# Reading a nanobody interface with a bacterial YlxP-like protein

The starting design is a nanobody that rests against a mostly helical face of a bacterial YlxP-like protein, using all three CDR loops and some framework. Every structure and binding outcome here is a computational prediction, not a measured result.

Target sequence: MVLGVLTVEYRLHGNDSLKGKRRIANSLKQKVRNTFNVAIAEVETEDSLTMLRLAVVSVSNSHQHLQSRLDKCLAMMEAVCPEEMVYSDIEIFAAD

Starting nanobody: QLQLVESGGGLVQPGGSLRLSCEASGFTSDDFLMMWYRQAPGKQRELVAFIDDDGNIDYADSVKGRFTISRDNAKNTVYLQMNSLRPEDTAIYYCAKYVSISSGGESYWGKGTPVTVSS

The two are predicted to dock like this:
């Protein structure tokens, strides 16, 4: 069994309210959840108005299938959100 | 020689319809994400729709209910049916394909097909 974590971080240019950030974050989280078999949450940036860090996690018996799912998820997150993605990372590891 | 060829663009009146096609050739991976983007003059390129090899689909909010993405695996072709077209849909429409490579993934782009919706 393998676990995978995709971490992305966006800079939210021009955002000046928590309501504005929540709208962006909730829209992106909903699209990701509806499209892929993954869990997603904001991490580390809850108190920031200008940064949004999201963690996406998934599980598979196949390293190759999990890598493909997270790669597609990253590509979709880049494509659907107009904000600047400043960081991304995928880590896959065995979990027994 | 990896190639994406768009077709089906043109001039149409508001309320009209167009069907865009994107034929992919030379790709060897069956893991893929196919996308339609558009770029109007002076504006940023934006995602319009995507479809992957598992049949997952999503649309930009601005086109939901009017545009439909689909695919024909036998022809290696992805379609964008555009109904109820508006002047703000005027753009160059690009097909893109994302494929995995050893260091993550890579996107390939077609040359684009222009769509003009004139009032």
């Amino acid at each position: 069994m393998v676990l995978g974590v995709l971490t992305v971080e966006y800079r939210l240019h021009g955002n000046d309210s928590l309501k504005g950030k929540r709208r962006i974050a909730n829209s992106l989280k909903q699209k990701v959840r509806n499209t892929f078999n993954v869990a997603i949450a904001e991490v580390e940036t809850e108190d920031s108005l200008t940064m949004l860090r999201l963690a996406v996690v998934s599980v598979s018996n196949s390293h190759q299938h999990l890598q493909s799912r997270l790669d597609k998820c990253l590509a979709m997150m880049e494509a659907v959100c107009p904000e600047e993605m400043v960081y991304s990372d995928i880590e896959i590891f065995a979990a027994d | 020689q990896l190639q994406l060829v768009e077709s089906g663009g043109g001039l149409v009146q508001p309320g009209g319809s167009l069907r865009l096609s994107c034929e992919a050739s030379g790709f060897t991976s069956d893991d893929f994400l196919m996308m339609w983007y558009r770029q109007a003059p002076g504006k940023q390129r934006e995602l319009v729709a995507f479809i992957d090899d598992d049949g997952n689909i999503d649309y930009a909010d601005s086109v939901k209910g009017r545009f439909t993405i689909s695919r024909d695996n036998a022809k290696n072709t992805v379609y964008l049916q555009m109904n109820s077209l508006r002047p703000e849909d005027t753009a160059i429409y690009y097909c893109a394909k994302y494929v995995s490579i050893s260091s993550g993934g890579e996107s390939y782009w077609g040359k684009g097909t222009p769509v003009t919706v004139s009032s």

Residues are numbered sequentially along each chain, without an antibody scheme. The binder's CDR1 reaches target Ser68, and its CDR3 lies on target Asp71 and Ala75. CDR2 covers target Thr35 and Met76 and forms salt bridges with target Lys31 and Lys72, while framework side chains lean on target Ala79 and Val80.

## D31T/Y98F

What happens when binder Asp31 in CDR1 becomes threonine and Tyr98 in CDR3 becomes phenylalanine? The variant ranks higher and becomes the current lead.

Asp31 makes a hydrogen bond to target Ser68, whereas Thr31 nestles against both Ser68 and Lys72. Phe98 keeps tyrosine's contacts with target Asp71 and Ala75 and adds Lys72. Better packing around that lysine may explain the gain, though neither mutation can be credited alone.

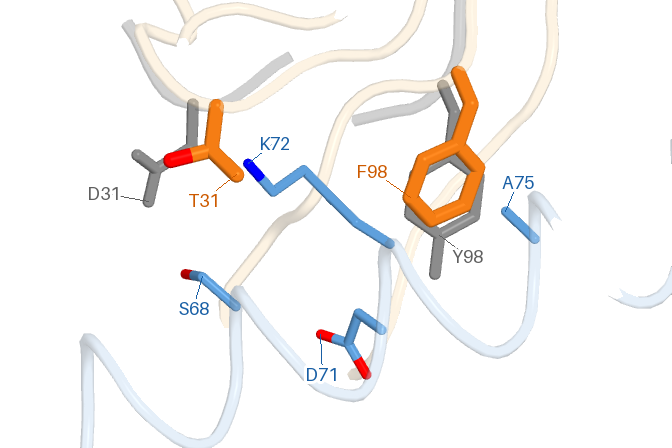
D31T/Y98F beside target Ser68, Asp71, Lys72 and Ala75, with old side chains gray, new ones orange and target residues blue. Only one of the repeated predictions is pictured each time, with dashes for its possible hydrogen bonds; the discussion ignores those that don't recur across predictions.

## I101N

How does polar asparagine fare in place of the binder's CDR3 Ile101? Predicted binding is sharply reduced.

Ile101 only grazes target Asp71, yet with asparagine the model cannot place the nanobody reliably. So faint a contact does not explain the loss; perhaps isoleucine supports the loop's shape.

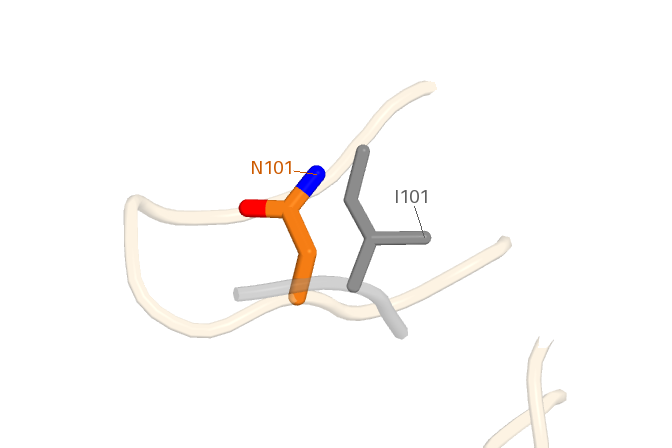
I101N, with no target residue near enough to draw.

## D58Y

Suppose binder Asp58 in CDR2 trades its charge for a tyrosine ring: what follows? This variant is far superior by the score and takes over as the current lead.

The salt bridge to target Lys31 gives way to packing against Lys31, Met76 and Val80. Binder Phe50 also gains target Phe36, while binder Leu47 loses Val80. Methionine, valine and the hydrocarbon stem of lysine form a largely nonpolar patch, which probably suits a ring better than a short acid.

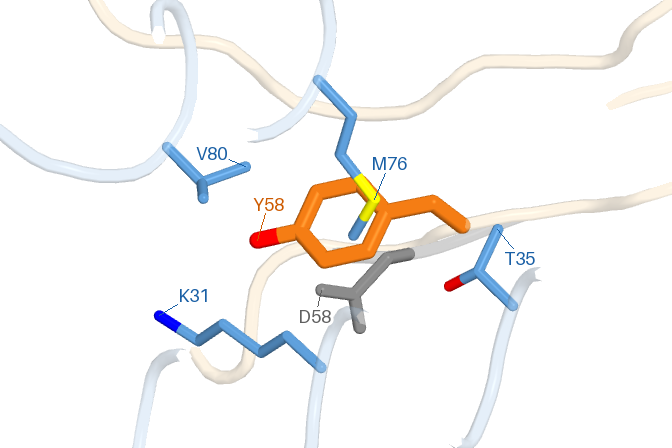
D58Y among target Lys31, Thr35, Met76 and Val80.

## M35Y

What does tyrosine do in place of binder Met35 in CDR1? It ranks far lower.

Met35 has no lasting contact with the target, and Tyr35 merely brushes target Ala75 and Met76. The contacts leave the drop unexplained, although a rigid ring might crowd neighboring binder residues.

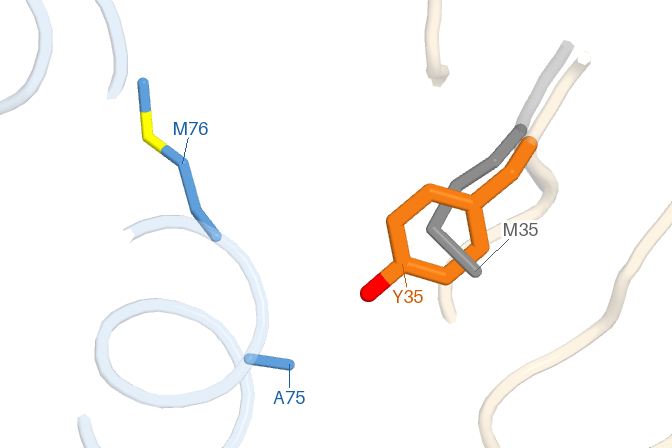
M35Y near target Ala75 and Met76.

## F50Y/D53W

How does the binder's CDR2 respond to tyrosine for Phe50 and tryptophan for Asp53? The pair is predicted to weaken binding greatly.

In the current lead, Phe50 sits on target Thr35, Phe36 and Met76, and Asp53 pairs with target Lys72. The variant has no dependable pose. A hydroxyl in a nonpolar patch and a lost charge could both contribute.

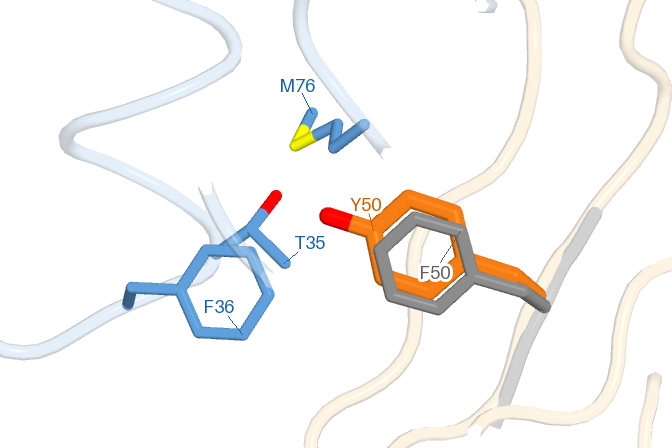
F50Y laid onto the earlier design's pose, with target Thr35, Phe36 and Met76.

## D53Q/F98Q

What if glutamine replaces both Asp53 and Phe98 of the binder? The result is far inferior by the score.

Gln53 loses the salt bridge to target Lys72 and finds no steady partner. Gln98 just skims target Ala75, where the ring covers Asp71, Lys72 and Ala75, and binder Thr31 leaves target Ser68. Losing charge pairing and aromatic surface together is the likely cost.

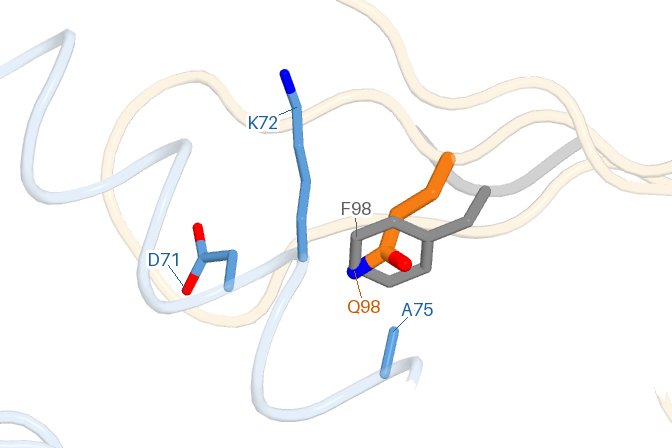
F98Q beside target Asp71, Lys72 and Ala75.

## S102G

Does it matter if binder Ser102 in CDR3 becomes glycine? Predicted binding is essentially unchanged, and the current lead stays.

Serine makes no persistent target contact, and glycine comes only fleetingly near target Gln67 and Asp71. This side chain seems to contribute little.

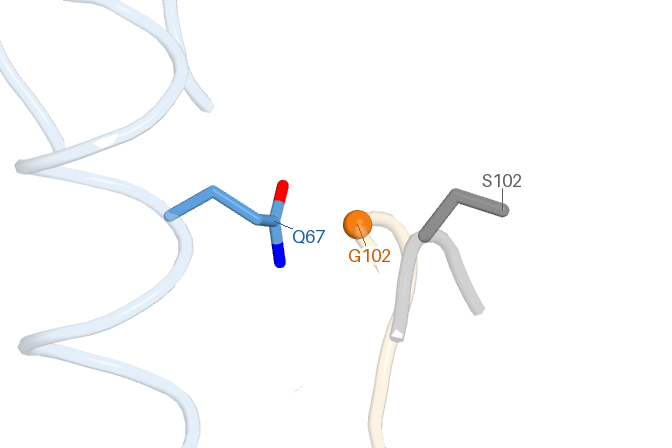
S102G near target Gln67.

## D53A

What comes of trimming binder Asp53 to alanine? The variant ranks much lower.

Alanine cannot form the salt bridge to target Lys72, and the model no longer settles on a binding arrangement. This single mutation suggests that losing the acid also hurts the tryptophan and glutamine variants.

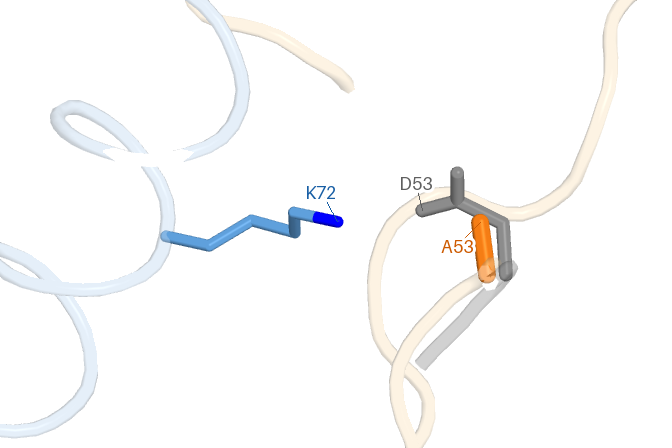
D53A overlaid on the earlier design's pose, with target Lys72.

## D54N/F98H

Where does a binder with asparagine for CDR2 Asp54 and histidine for Phe98 land? It ranks about level with the current lead and is not carried forward.

Asp54's salt bridge with target Lys72 fades to a glancing contact, and His98 holds only target Ala75. Binder Asn56 gains target Phe36, which may compensate. The charge at 54 appears more dispensable than that at 53, and histidine at least preserves a flat ring.

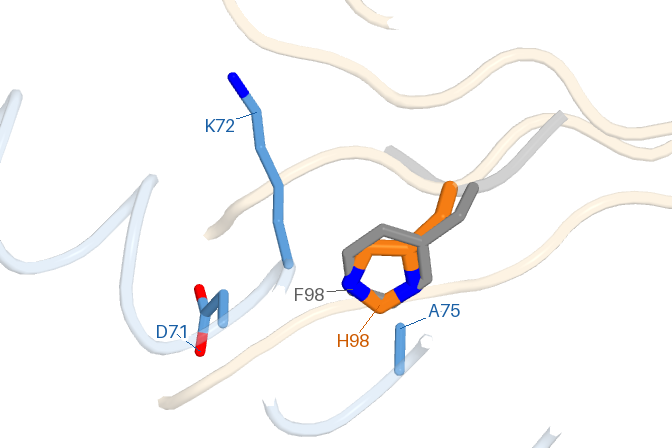
F98H beside target Asp71, Lys72 and Ala75.

## Y58Q/F98Y

And if binder Tyr58 becomes glutamine while Phe98 returns to tyrosine? Predicted binding is greatly reduced.

Gln58 keeps target Lys31 and hydrogen-bonds to Thr35, but gives up Met76 and Val80. Tyr98 retains only target Ala75. Binder Thr31 and Phe50 also lose target Ser68 and Thr35, respectively. The new hydrogen bond apparently cannot repay so much lost packing.

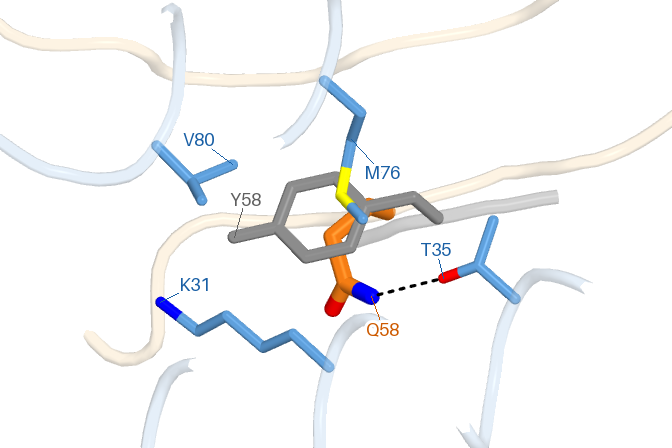
Y58Q among target Lys31, Thr35, Met76 and Val80.

## D52W/I101K

What is the effect of tryptophan at the binder's CDR2 Asp52 together with lysine at Ile101? The combination ranks far lower.

Asp52 both lies against target Lys72 and pairs with its charge, while Ile101 hardly reaches target Asp71. Lysine might seem a good partner for that acid, but no trustworthy pose emerges. Either mutation could be responsible.

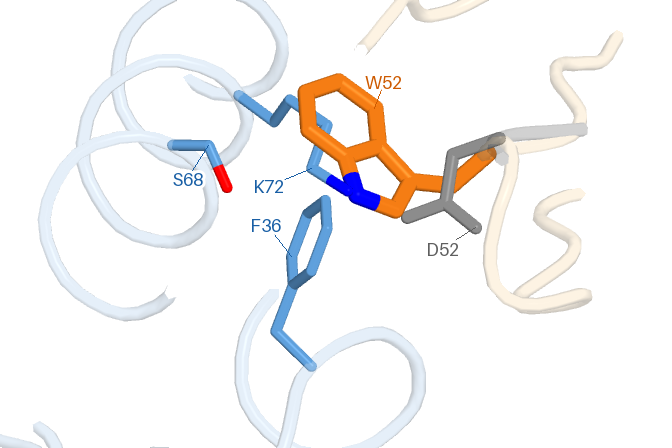
D52W placed on the earlier design's pose, with target Phe36, Ser68 and Lys72.

## D52I/Y58F

How do two more hydrophobic binder residues, isoleucine at 52 and phenylalanine at 58, compare? They are predicted to weaken binding severely.

Isoleucine removes an acid facing target Lys72, and phenylalanine strips the hydroxyl from the ring on target Lys31, Met76 and Val80. The pose is too uncertain to show new contacts or divide the blame.

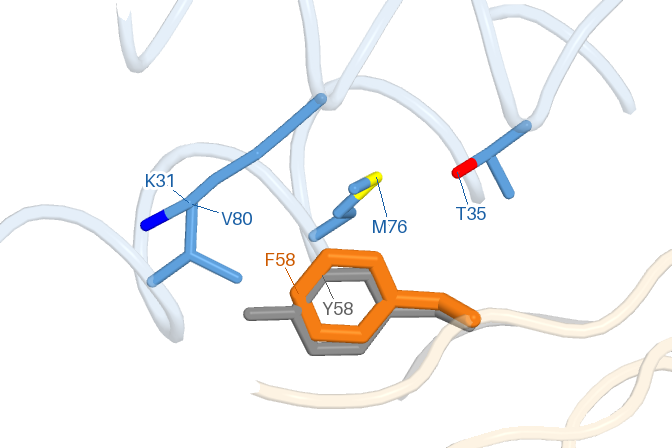
Y58F set onto the earlier design's pose, with target Lys31, Thr35, Met76 and Val80.

## T31D

What happens when binder Thr31 alone returns to aspartate? The variant is comparable by the score, so threonine stays.

Both side chains rest against target Ser68. This suggests that Y98F supplies much of the earlier joint gain, although the surrounding design now differs.

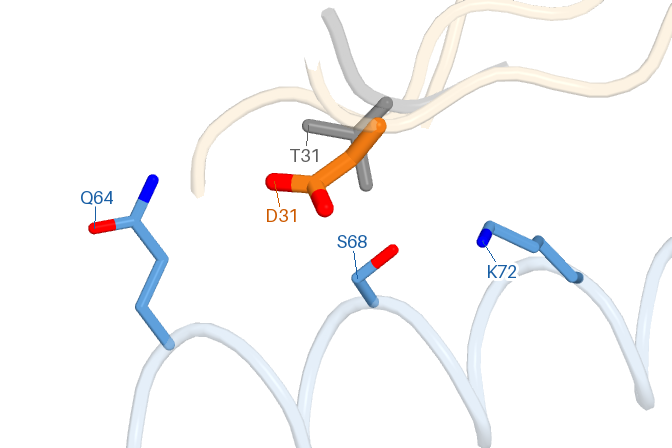
T31D near target Gln64, Ser68 and Lys72.

## D54E

Does lengthening binder Asp54 to glutamate shift the ranking? Predicted binding is about unchanged, and Asp54 is kept.

Either acid forms a salt bridge with target Lys72, consistent with a tolerant position.

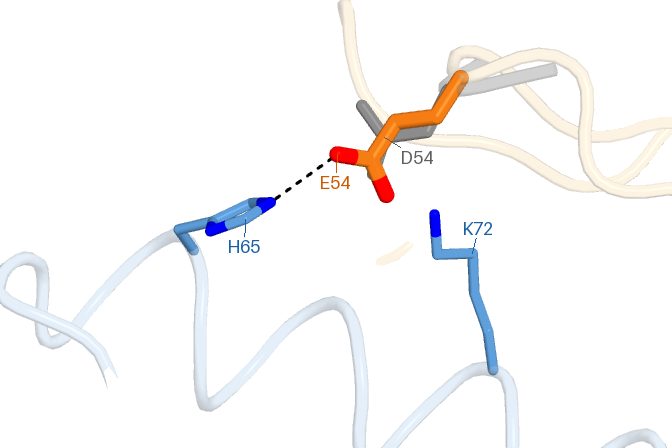
D54E with target His65 and Lys72.

## F50Y

What does adding a hydroxyl to binder Phe50 do by itself? The variant is markedly inferior by the score.

Tyr50 still covers target Thr35, Phe36 and Met76, and binder Leu47 regains target Val80. However, target Lys72 loses its salt bridge to binder Asp52 and its packing with Phe98, and binder Thr31 slips off target Ser68. Accommodating the hydroxyl may shift the wider interface.

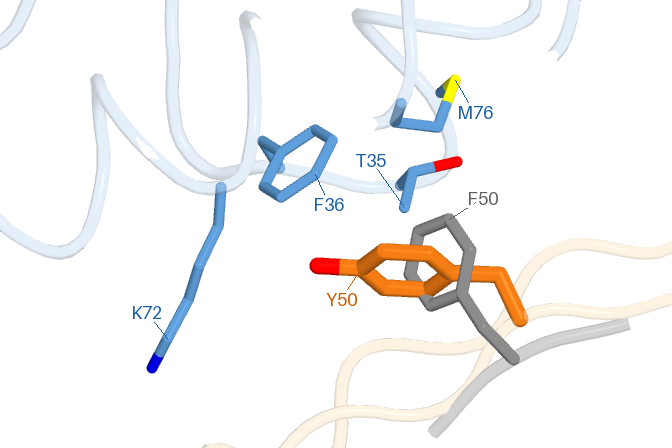
F50Y among target Thr35, Phe36, Lys72 and Met76.

## F98W

How does the larger ring system of tryptophan fare at binder position 98? Predicted binding is improved, making this the current lead.

Trp98 meets the same target residues as phenylalanine: Asp71, Lys72 and Ala75. Elsewhere, binder Thr31 gains a hydrogen bond to target Ser68, Asp53 packs against target Lys72, and Asn56 reaches target Phe36. The broader ring plausibly seats the loops more snugly.

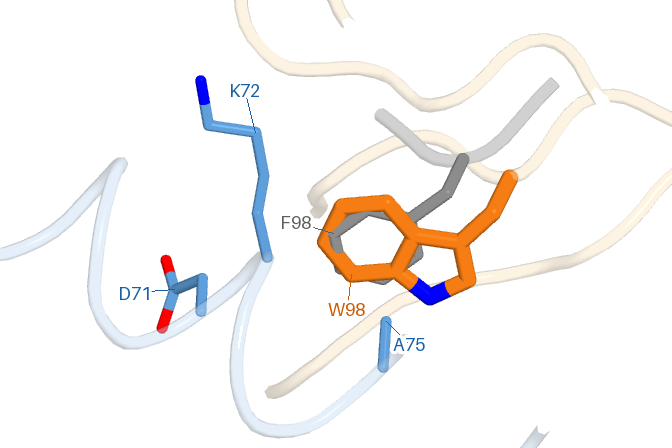
F98W against target Asp71, Lys72 and Ala75.

## T31D/Y58F

What results from aspartate at binder position 31 combined with phenylalanine at 58? This variant ranks far lower than the current lead.

Asp31 keeps the hydrogen bond to target Ser68 but loses threonine's packing on Ser68 and Lys72, and binder Asp53 also stops packing on that lysine. Phe58 retains target Lys31, Met76 and Val80. Since T31D alone is neutral in the previous lead, the missing hydroxyl is a suspect, but the contacts show no role for it, and Thr31 may matter more alongside Trp98.

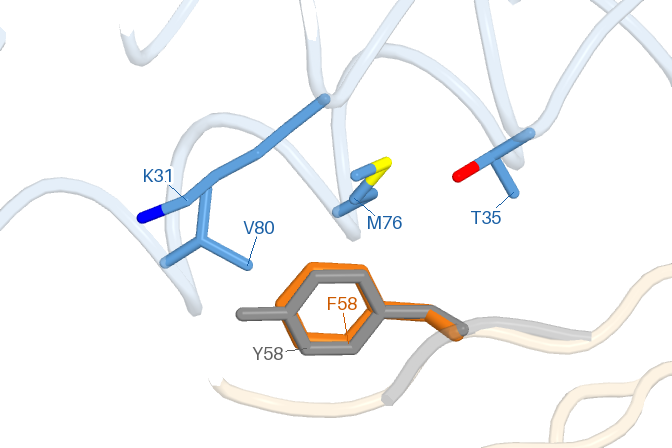
Y58F among target Lys31, Thr35, Met76 and Val80.

## What this target wants

The best design overall carries D31T/D58Y/Y98W. It ranks far higher than the start, and its interface is predicted with confidence.

Final nanobody: QLQLVESGGGLVQPGGSLRLSCEASGFTSDTFLMMWYRQAPGKQRELVAFIDDDGNIYYADSVKGRFTISRDNAKNTVYLQMNSLRPEDTAIYYCAKWVSISSGGESYWGKGTPVTVSS

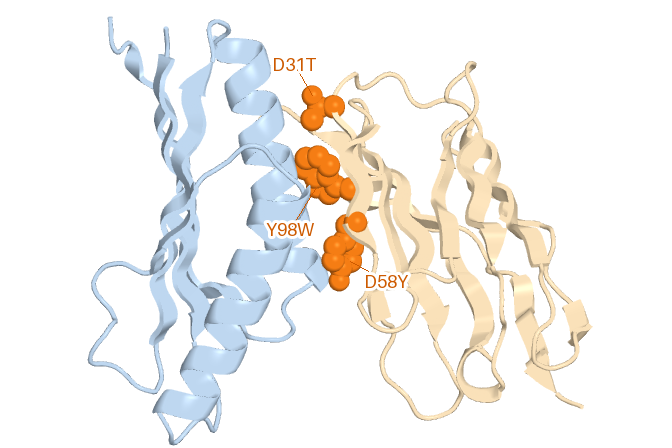
The final complex, with the target pale blue, the binder pale orange and the D31T/D58Y/Y98W side chains as orange spheres.

The predictions favor surrounding target Lys72. Binder Asp52, Asp53 and Asp54 meet its charge, while Thr31, Leu33 and Trp98 pack against it, and Ser100 hydrogen-bonds to neighboring target Asp71. The case for an acid is clearest at 53; Asp52 is replaced only in paired mutations. At 98 an aromatic ring is preferred, with tryptophan ranking highest.

Around target Met76, the predictions favor two particular binder rings: phenylalanine at 50, toward target Thr35 and Phe36, and tyrosine at 58, toward target Lys31 and Val80.

Binder positions 54 and 102 tolerate the modest changes tried. The predictions argue against removing the acids at 52 or 53, adding a hydroxyl at 50, putting tyrosine at 35, or making Ile101 polar, even though it scarcely meets the target.